# Shaping a minibinder against the RsbRD N-terminal domain

A phenylalanine at the end of a target helix, with leucines and a glutamate close by, is the landmark of this binding site. The target is a bacterial RsbT co-antagonist protein RsbRD N-terminal domain-containing protein, and its partner is an 80-residue minibinder. Every complex described here is a model, and every binding outcome is a prediction drawn from those models.

Target sequence: MDTTTASRLADQLSQMHKPLCKHVSARLLQAYPELTQALRIEENYSPADRLAQVAVERLNELVRTVLLFELPSIADNELSWAAGVLPRSGVTYQHQSTMVRWFFEEARRLNLTPAELELTYELERHFLDAVDQAYHKSHLN

Starting binder: SLKETKKKVFEDVRAALPEYYGEGMKKEIPTVIKEIEAIFEKHGLPFPYEFVEEMEALNTKDEFHKFLVFLFKVGKFLDQ

Backbone model:
């Protein structure tokens, strides 16, 4: 992982986090309206804003931290913890894997260099593998 | 130089992180923060206590998320 490439990508994800996470969250709720009920612990915001805050923003923070420290294993523990907790609230493997795919799809719409673009595919592969392993071990969907 | 010092601190922090994020959490978050502070001190770099205060002020019960926010700020600081 090239340090300059990873650092620049992390900066762009940080600068653009609000519109990026809001677009991913809105798209997820359109596809999976059941997430509205799964995340209704507190009803102070729209479901899209709430999903952005509790899930998509956290994914953005994980990706940025992985990039800065060049340590993908940072994500593995968080995703494994999530797979042990979230299914009880109705958040399935499909919800999580789709969130990862759509997050990186939106990230690739940023003004990325070819090296940064390639890094998003590598990270997406790692994150999807981590989600799959976490849910497989938990015997959950 | 300051840039060289920050690079050395960054390398030491990164080398220590697998002990915190290994199979299962091996250390308490306050202990990890103290160890990172010691790495800054080892190289004579003032530790940015404001990042700990900002972490503690986050309105969430998810301690791992709070620590990730702190860690990202440390990484940004060291990458300058």
């Amino acid at each position: 992982m090239d340090t300059t490439t990873a650092s620049r990508l992390a900066d762009q994800l940080s600068q653009m986090h609000k519109p990026l996470c809001k677009h991913v969250s809105a798209r997820l709720l359109q596809a999976y309206p059941e997430l509205t009920q799964a995340l209704r612990i507190e009803e102070n915001y729209s479901p899209a804003d709430r999903l952005a805050q509790v899930a998509v923003e956290r994914l953005n923070e994980l990706v940025r931290t992985v990039l800065l420290f060049e340590l993908p294993s940072i994500a593995d523990n968080e995703l494994s913890w999530a797979a042990g907790v979230l299914p009880r609230s109705g958040v399935t493997y499909q919800h999580q894997s789709t969130m990862v795919r759509w997050f990186f799809e939106e990230a690739r719409r940023l003004n990325l260099t070819p090296a940064e673009l390639e890094l998003t595919y590598e990270l997406e592969r790692h994150f999807l593998d981590a989600v799959d392993q976490a849910y497989h071990k938990s015997h959950l969907n | 130089s300051l840039k060289e010092t920050k690079k050395k601190v960054f390398e030491d922090v990164r080398a220590a992180l697998p002990e915190y994020y290994g199979e299962g959490m091996k250390k308490e978050i306050p202990t990890v923060i103290k160890e990172i502070e010691a790495i800054f001190e080892k190289h004579g770099l003032p530790f940015p206590y404001e990042f700990v205060e900002e972490m503690e002020a986050l309105n969430t019960k998810d301690e791992f998320h709070k620590f990730l926010v702190f860690l990202f700020k440390v990484g940004k600081f060291l990458d300058q």

Binder helix 1 gathers around that phenylalanine, target F69, while helix 4 runs along target R58 through F69. Each trial mutates the template, meaning the best design so far, and its mutations carry forward only if it becomes the new template.

## Trial 1: R14V

Binder R14, in helix 1, rests against target F69 and forms a salt bridge with E70. With R14V in place, the target is predicted to be engaged less well than by the template. Valine still reaches F69, and binder F64 picks up target E78, but the salt bridge is gone, which probably explains the loss.

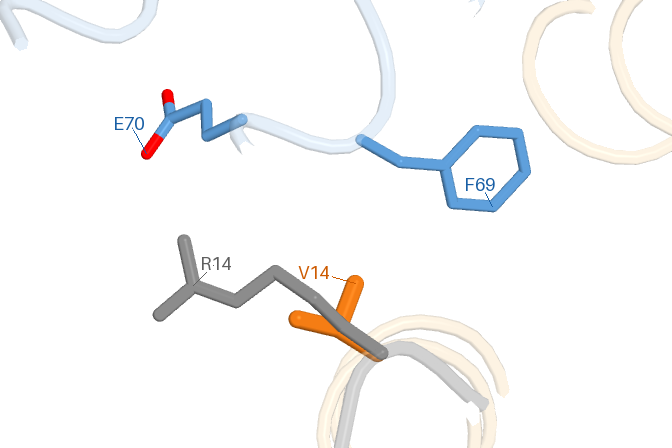
R14V beside target F69 and E70, with the old side chain gray, the new one orange and target residues blue. Dashes in these pictures mark polar contacts in a single prediction; the text follows the consensus of the predictions, so the two can differ.

## Trial 2: R14Y

The same arginine, partner to target F69 and E70, now becomes tyrosine. After R14Y, the predicted affinity is far lower. The model cannot place this binder reliably, so no new contacts can be read, though losing the positive charge plausibly contributes.

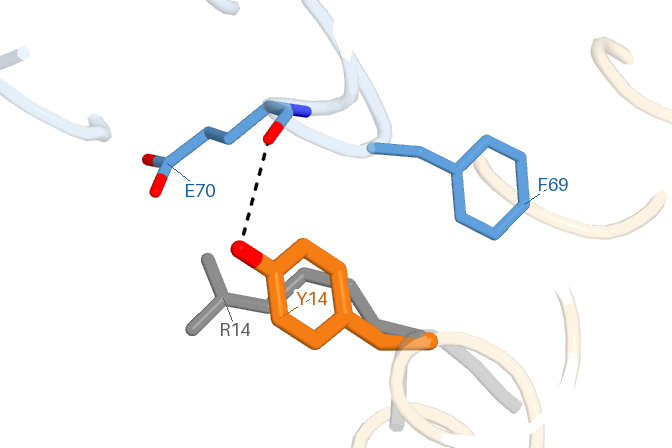
R14Y with target F69 and E70.

## Trial 3: F10Y

Binder F10, also in helix 1, leans on target F69. The F10Y mutation increases the binder's predicted affinity, and this variant becomes the template. The ring stays against F69, while the added hydroxyl hydrogen-bonds to the backbone of target L68 and F69. In this template, those bonds probably help secure the binder at the end of the target helix.

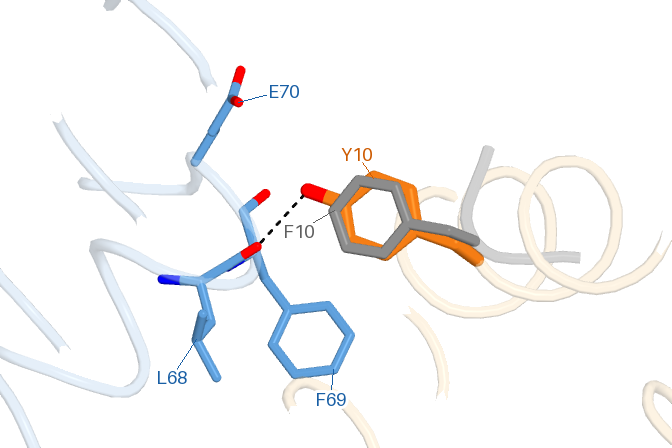
F10Y with target L68, F69 and E70.

## Trial 4: H65F

In helix 4, binder H65 touches target E61 and hydrogen-bonds to it. With H65F in place, modeled binding is weaker than the template's. Phenylalanine lies against target R58 and E61 but offers no hydrogen bond, so it seems a poorer match for this charged patch.

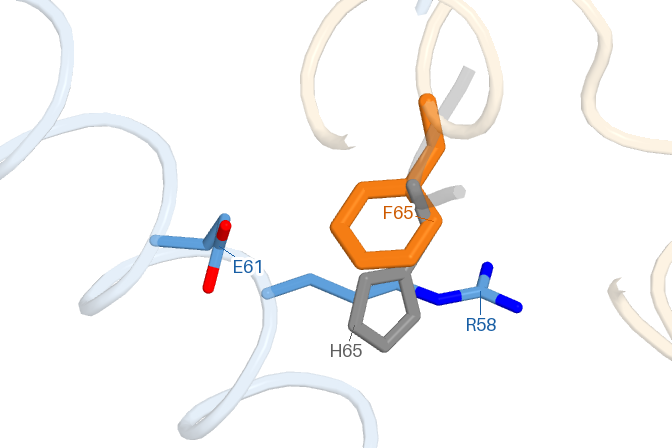
H65F with target R58 and E61.

## Trial 5: Y10G/K61R

Binder Y10 holds target F69 and the neighboring backbone, while K61, in a binder loop, has no lasting partner. After Y10G/K61R, the computed affinity is far lower. Neither new residue keeps a stable contact, and binder R14 loses its bonds to the target backbone. Glycine removes packing and tends to destabilize helices, making it the likelier cause, but the pair is not separated.

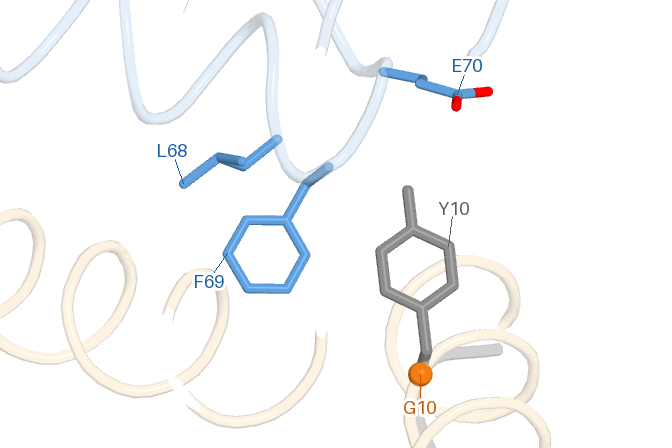
Y10G with target L68, F69 and E70.

## Trial 6: F64H/F72S

Two phenylalanines in binder helix 4 change together: F64 lies against target W81, and F72 against target R64 and L68. F64H/F72S greatly increases the predicted affinity, and both mutations enter the template.

H64 contacts and hydrogen-bonds to target E78 and W81, S72 bonds to target E61 and R64, and binder Y21 gains a bond to E78. Polar side chains probably suit these charged neighbors well enough to outweigh some lost packing, though neither mutation can be credited alone.

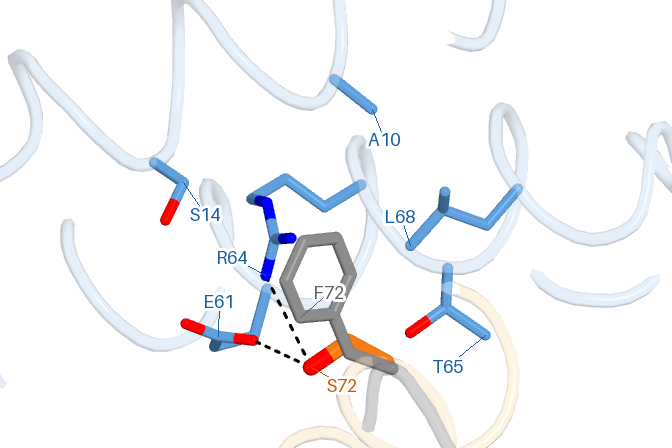
F72S with nearby target residues, including E61, R64, T65 and L68.

## Trial 7: H64A

Binder H64 spans target E78 and W81. With H64A in place, the target is expected to be held less tightly than by the template. Alanine only grazes E78, and the bond from binder Y21 to E78 disappears. This suggests that histidine contributes through its own contacts, beyond being smaller than phenylalanine.

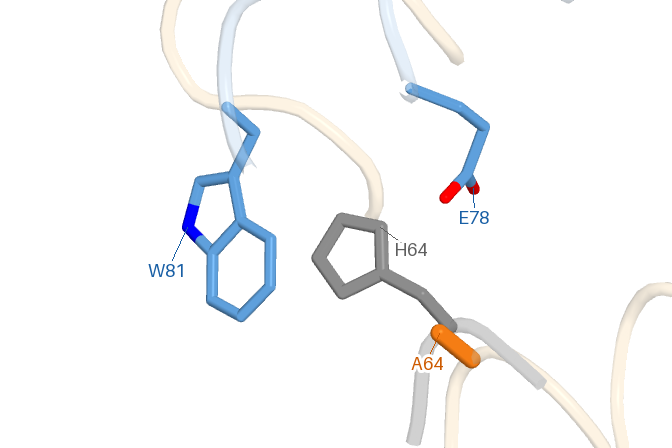
H64A with target E78 and W81.

## Trial 8: Y10V

Binder Y10 sits against target L68 and F69 and bonds to their backbone. After Y10V, the predicted affinity is about the same, so the template keeps tyrosine. Valine gives up the hydrogen bonds but still touches F69. Nonpolar contact apparently suffices here, at least with H64 and S72 present.

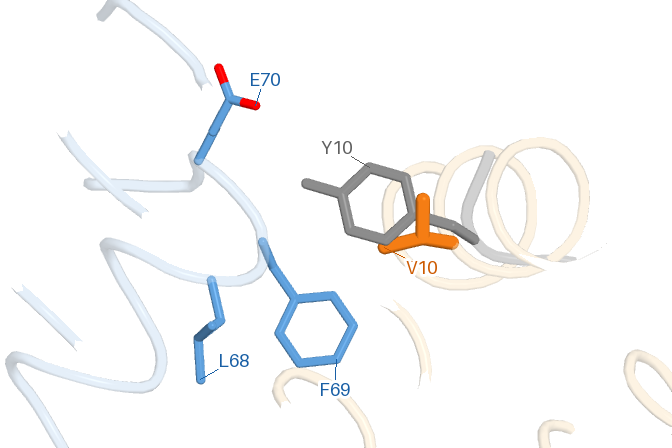
Y10V with target L68, F69 and E70.

## Trial 9: D62P

From a binder loop, D62 forms a salt bridge with target R58. The D62P mutation decreases the computed affinity. Proline finds no lasting partner, and binder H64 loses its bond to target W81. The missing charge pair is the simplest explanation.

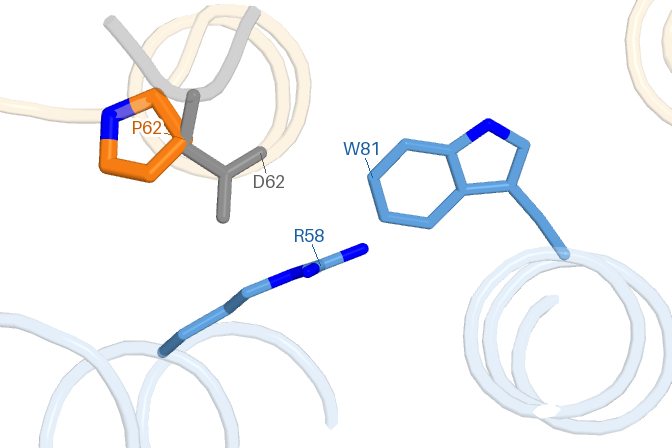
D62P with target R58 and W81.

## Trial 10: G75V

Binder G75, in helix 4, just brushes target L68 and F69. With G75V in place, predicted binding is far weaker than the template's. Valine presses on both residues, but hydrogen bonds vanish between binder S72 and target R64, and between binder D79 and target S7. The extra bulk probably wedges apart helices that need to sit close.

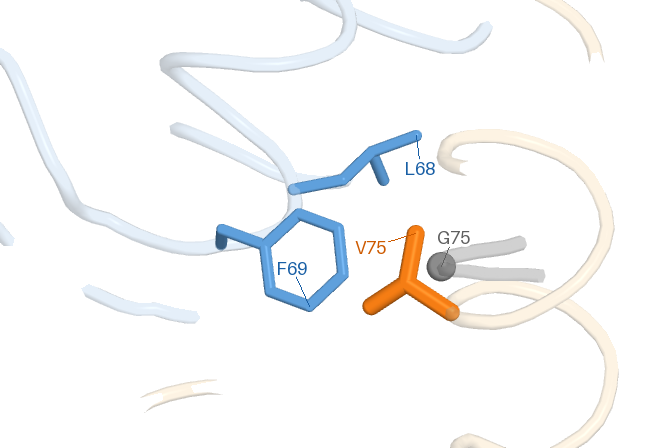
G75V with target L68 and F69.

## Trial 11: D62A/S72A

Binder D62 pairs with target R58, and binder S72 bonds to target E61 and R64. After D62A/S72A, the modeled affinity is far lower. A62 has no stable contact, A72 only skims the surface, and the binder shifts, pulling Y10 and V13 out of interactions with target F69. Removing two polar anchors likely unsettles the pose, though their shares are unknown.

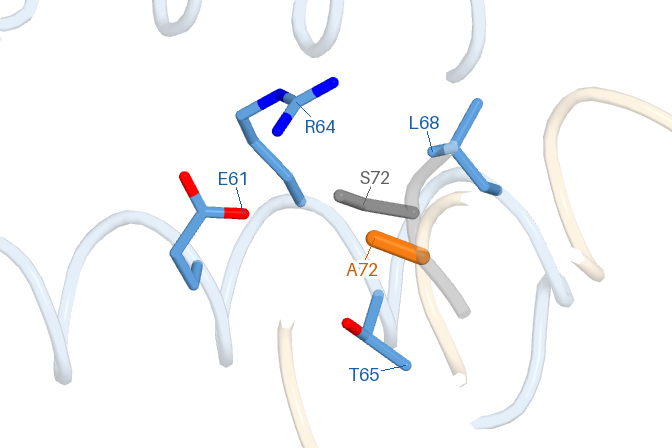
S72A with target E61, R64, T65 and L68.

## Trial 12: R14Y

In the current template, binder R14 bonds to the backbone of target F69 and E70 and lies against target F69 and L71. Here R14Y sharply decreases the predicted affinity. The binder moves, tyrosine hydrogen-bonds to target N77, and binder Y10 loses its backbone bonds. As with the earlier replacements, arginine's reach and charge seem hard to replace.

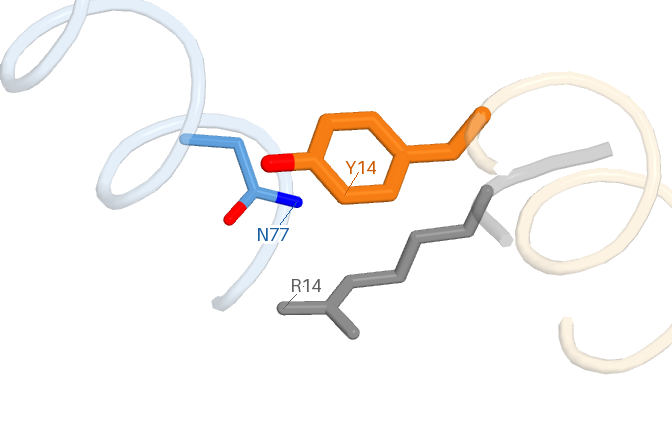
R14Y near target N77, with the old binder laid onto the new pose.

## Trial 13: G22E

Binder G22, in helix 1, makes only glancing contact with target N77. With G22E in place, the target is predicted to be engaged far less well. Glutamate finds no steady partner, and the pose shifts, breaking binder Y10's bonds to the target backbone. Glycine's size or backbone flexibility may matter, but the contacts do not settle why.

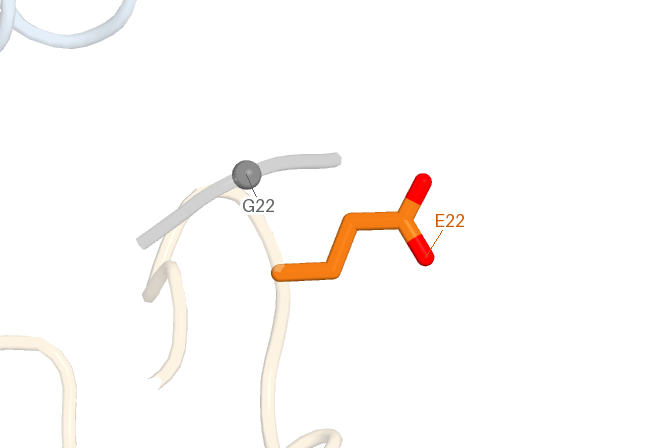
G22E with the old binder laid onto the new pose and no target residue close enough to draw.

## Trial 14: D62L

Binder D62, the loop partner of target R58, now becomes a nonpolar residue of similar shape. After D62L, the expected affinity is far lower. Leucine makes no lasting contact, binder P18 leaves target L71, and binder H64 loses its bond to target W81. Every replacement tried here removes the salt bridge, suggesting that the charge matters.

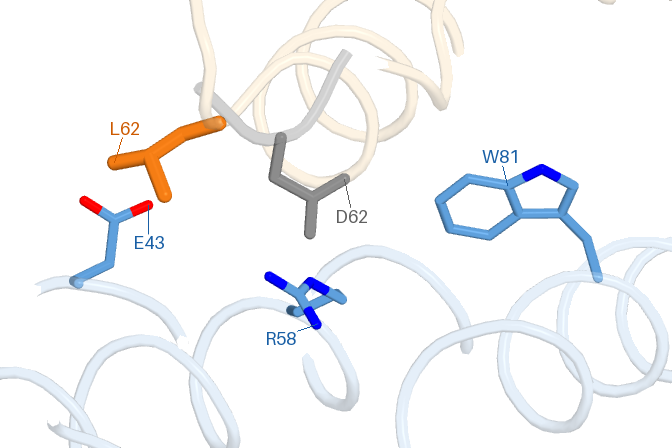
D62L with target E43, R58 and W81.

## Trial 15: V74L

Binder V74, in helix 4, lies at the fringe of target F69. The V74L mutation leaves the predicted affinity essentially unchanged, and the template keeps valine. Leucine also scarcely reaches F69, so the added carbon seems to offer the interface little.

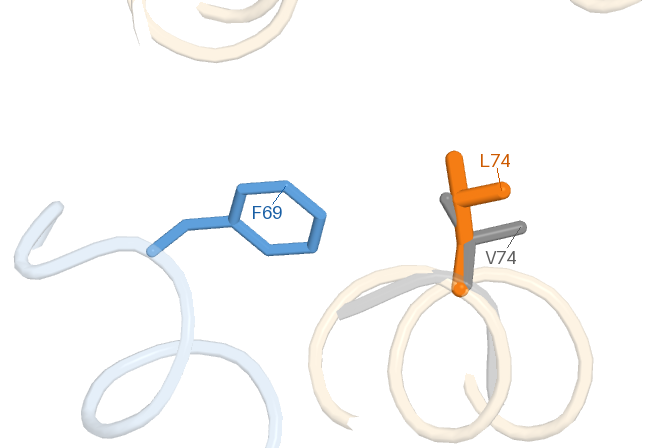
V74L with target F69.

## Trial 16: Y21F/L68K

Binder Y21, in helix 1, covers target I74, N77 and E78, hydrogen-bonding to the last two. Binder L68, in helix 4, nestles among target E61, L62, T65 and E78. With Y21F/L68K in place, computed binding is weaker than the template's.

F21 keeps the packing without the bonds. K68 touches L62 and forms a salt bridge with E78, but leaves E61 and T65. The new charge pair apparently cannot cover the combined losses.

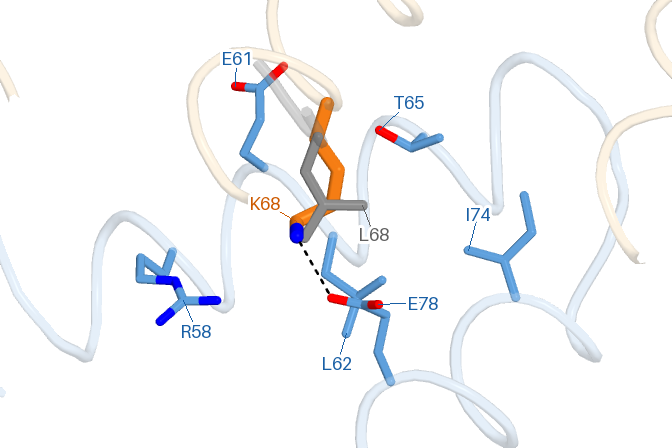
L68K with target R58, E61, L62, T65, I74 and E78.

## Trial 17: L17Q/L68F

Binder L17, in helix 1, rests on target F69 and L71, while binder L68 sits in the patch around target L62 and T65. After L17Q/L68F, the predicted affinity is far lower. Glutamine holds no stable contact, whereas phenylalanine meets target L62, T65, I74 and E78. A thinner nonpolar cluster around F69 may be responsible, but the larger ring could also contribute.

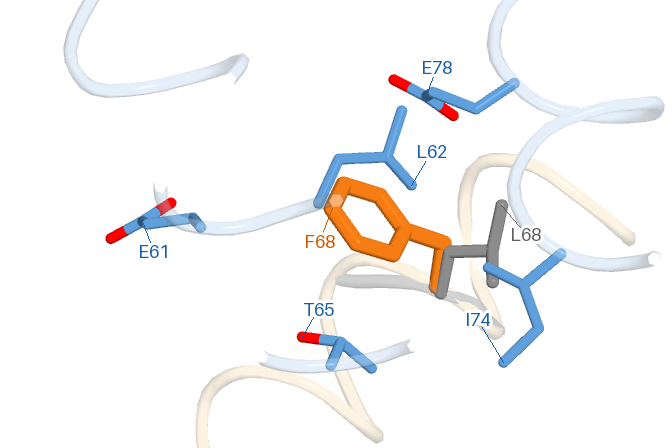
L68F near target E61, L62, T65, I74 and E78, with the old binder laid onto the new pose.

## Trial 18: N59D

Binder N59 sits in a loop with no lasting target contact. The N59D mutation increases the modeled affinity and joins the template. Aspartate hydrogen-bonds to target Y45 and engages target R50 through a salt bridge and a backbone hydrogen bond. Since the shape hardly changes, the negative charge probably recruits this extra patch.

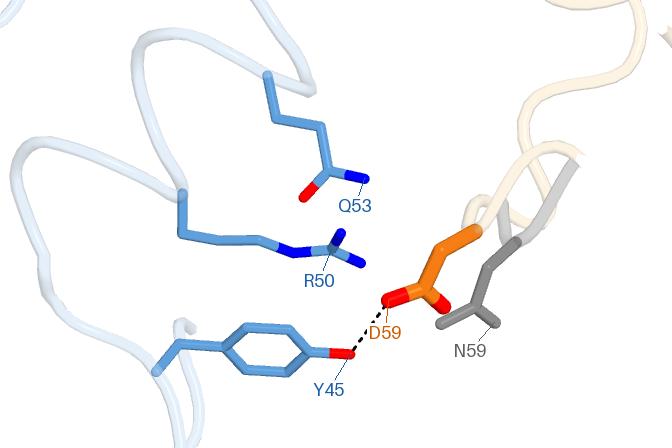
N59D with target Y45, R50 and Q53.

## Trial 19: L68R/V74D

Binder L68 contacts target E61, L62 and T65, and binder V74 grazes target F69. With L68R/V74D in place, the target is predicted to be held far more weakly than by the template. R68 pairs with target E78 but approaches the like charge of target R58, D74 has no steady partner, and the pose shifts. Charges may be costly at either formerly nonpolar position.

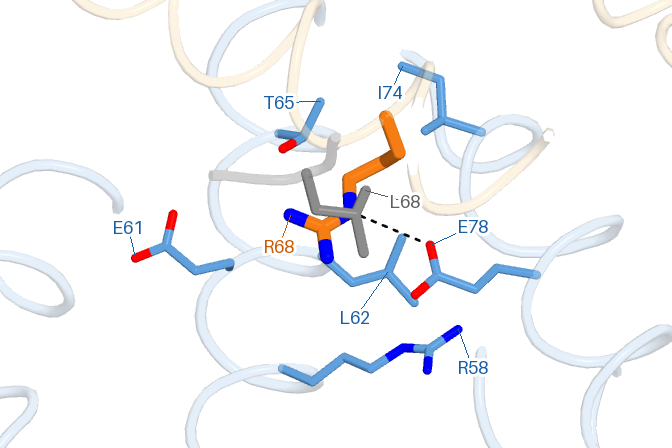
L68R with target R58, E61, L62, T65, I74 and E78.

## The final design: F10Y/N59D/F64H/F72S

The best design overall comes from trial 18. Its interface is modeled with confidence, and it is predicted to bind far better than the starting binder.

Final binder: SLKETKKKVYEDVRAALPEYYGEGMKKEIPTVIKEIEAIFEKHGLPFPYEFVEEMEALDTKDEHHKFLVFLSKVGKFLDQ

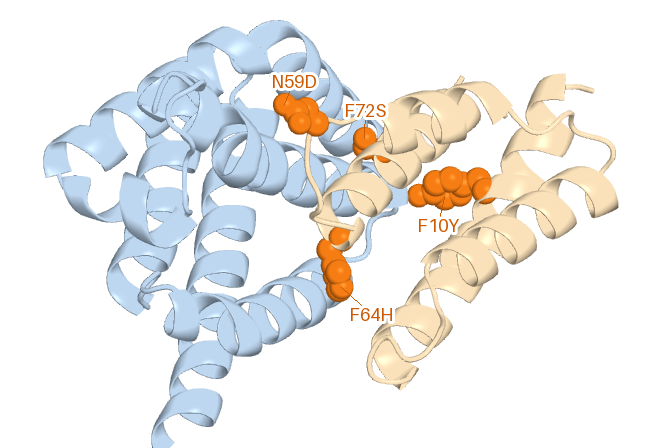
The whole final complex, with the target pale blue, the binder pale orange and side chains that differ from the start as orange spheres.

## What this target wants from a binder

Around target F69 and L71, the predictions favor a nonpolar cluster from binder positions 10, 13, 17 and 18, with arginine at 14 reaching the target backbone. Tyrosine suits position 10, although valine does about as well in a later template. In helix 4, they favor keeping leucine at binder position 68 against target L62 and T65, with the caveat that its replacements all come paired with other mutations.

Elsewhere they favor matched polar partners: binder D59 and D62 for target R50 and R58, binder H64 for target E78 and W81, binder Y21 for target I74, N77 and E78, and binder S72 for target E61 and R64.

The predictions argue against removing the binder's charges at 14 or 62, putting phenylalanine at 65, or replacing its glycines at 22 and 75 with larger residues such as glutamate and valine. A new contact is worth judging by what it displaces, because added packing or a fresh salt bridge can accompany weaker predicted binding.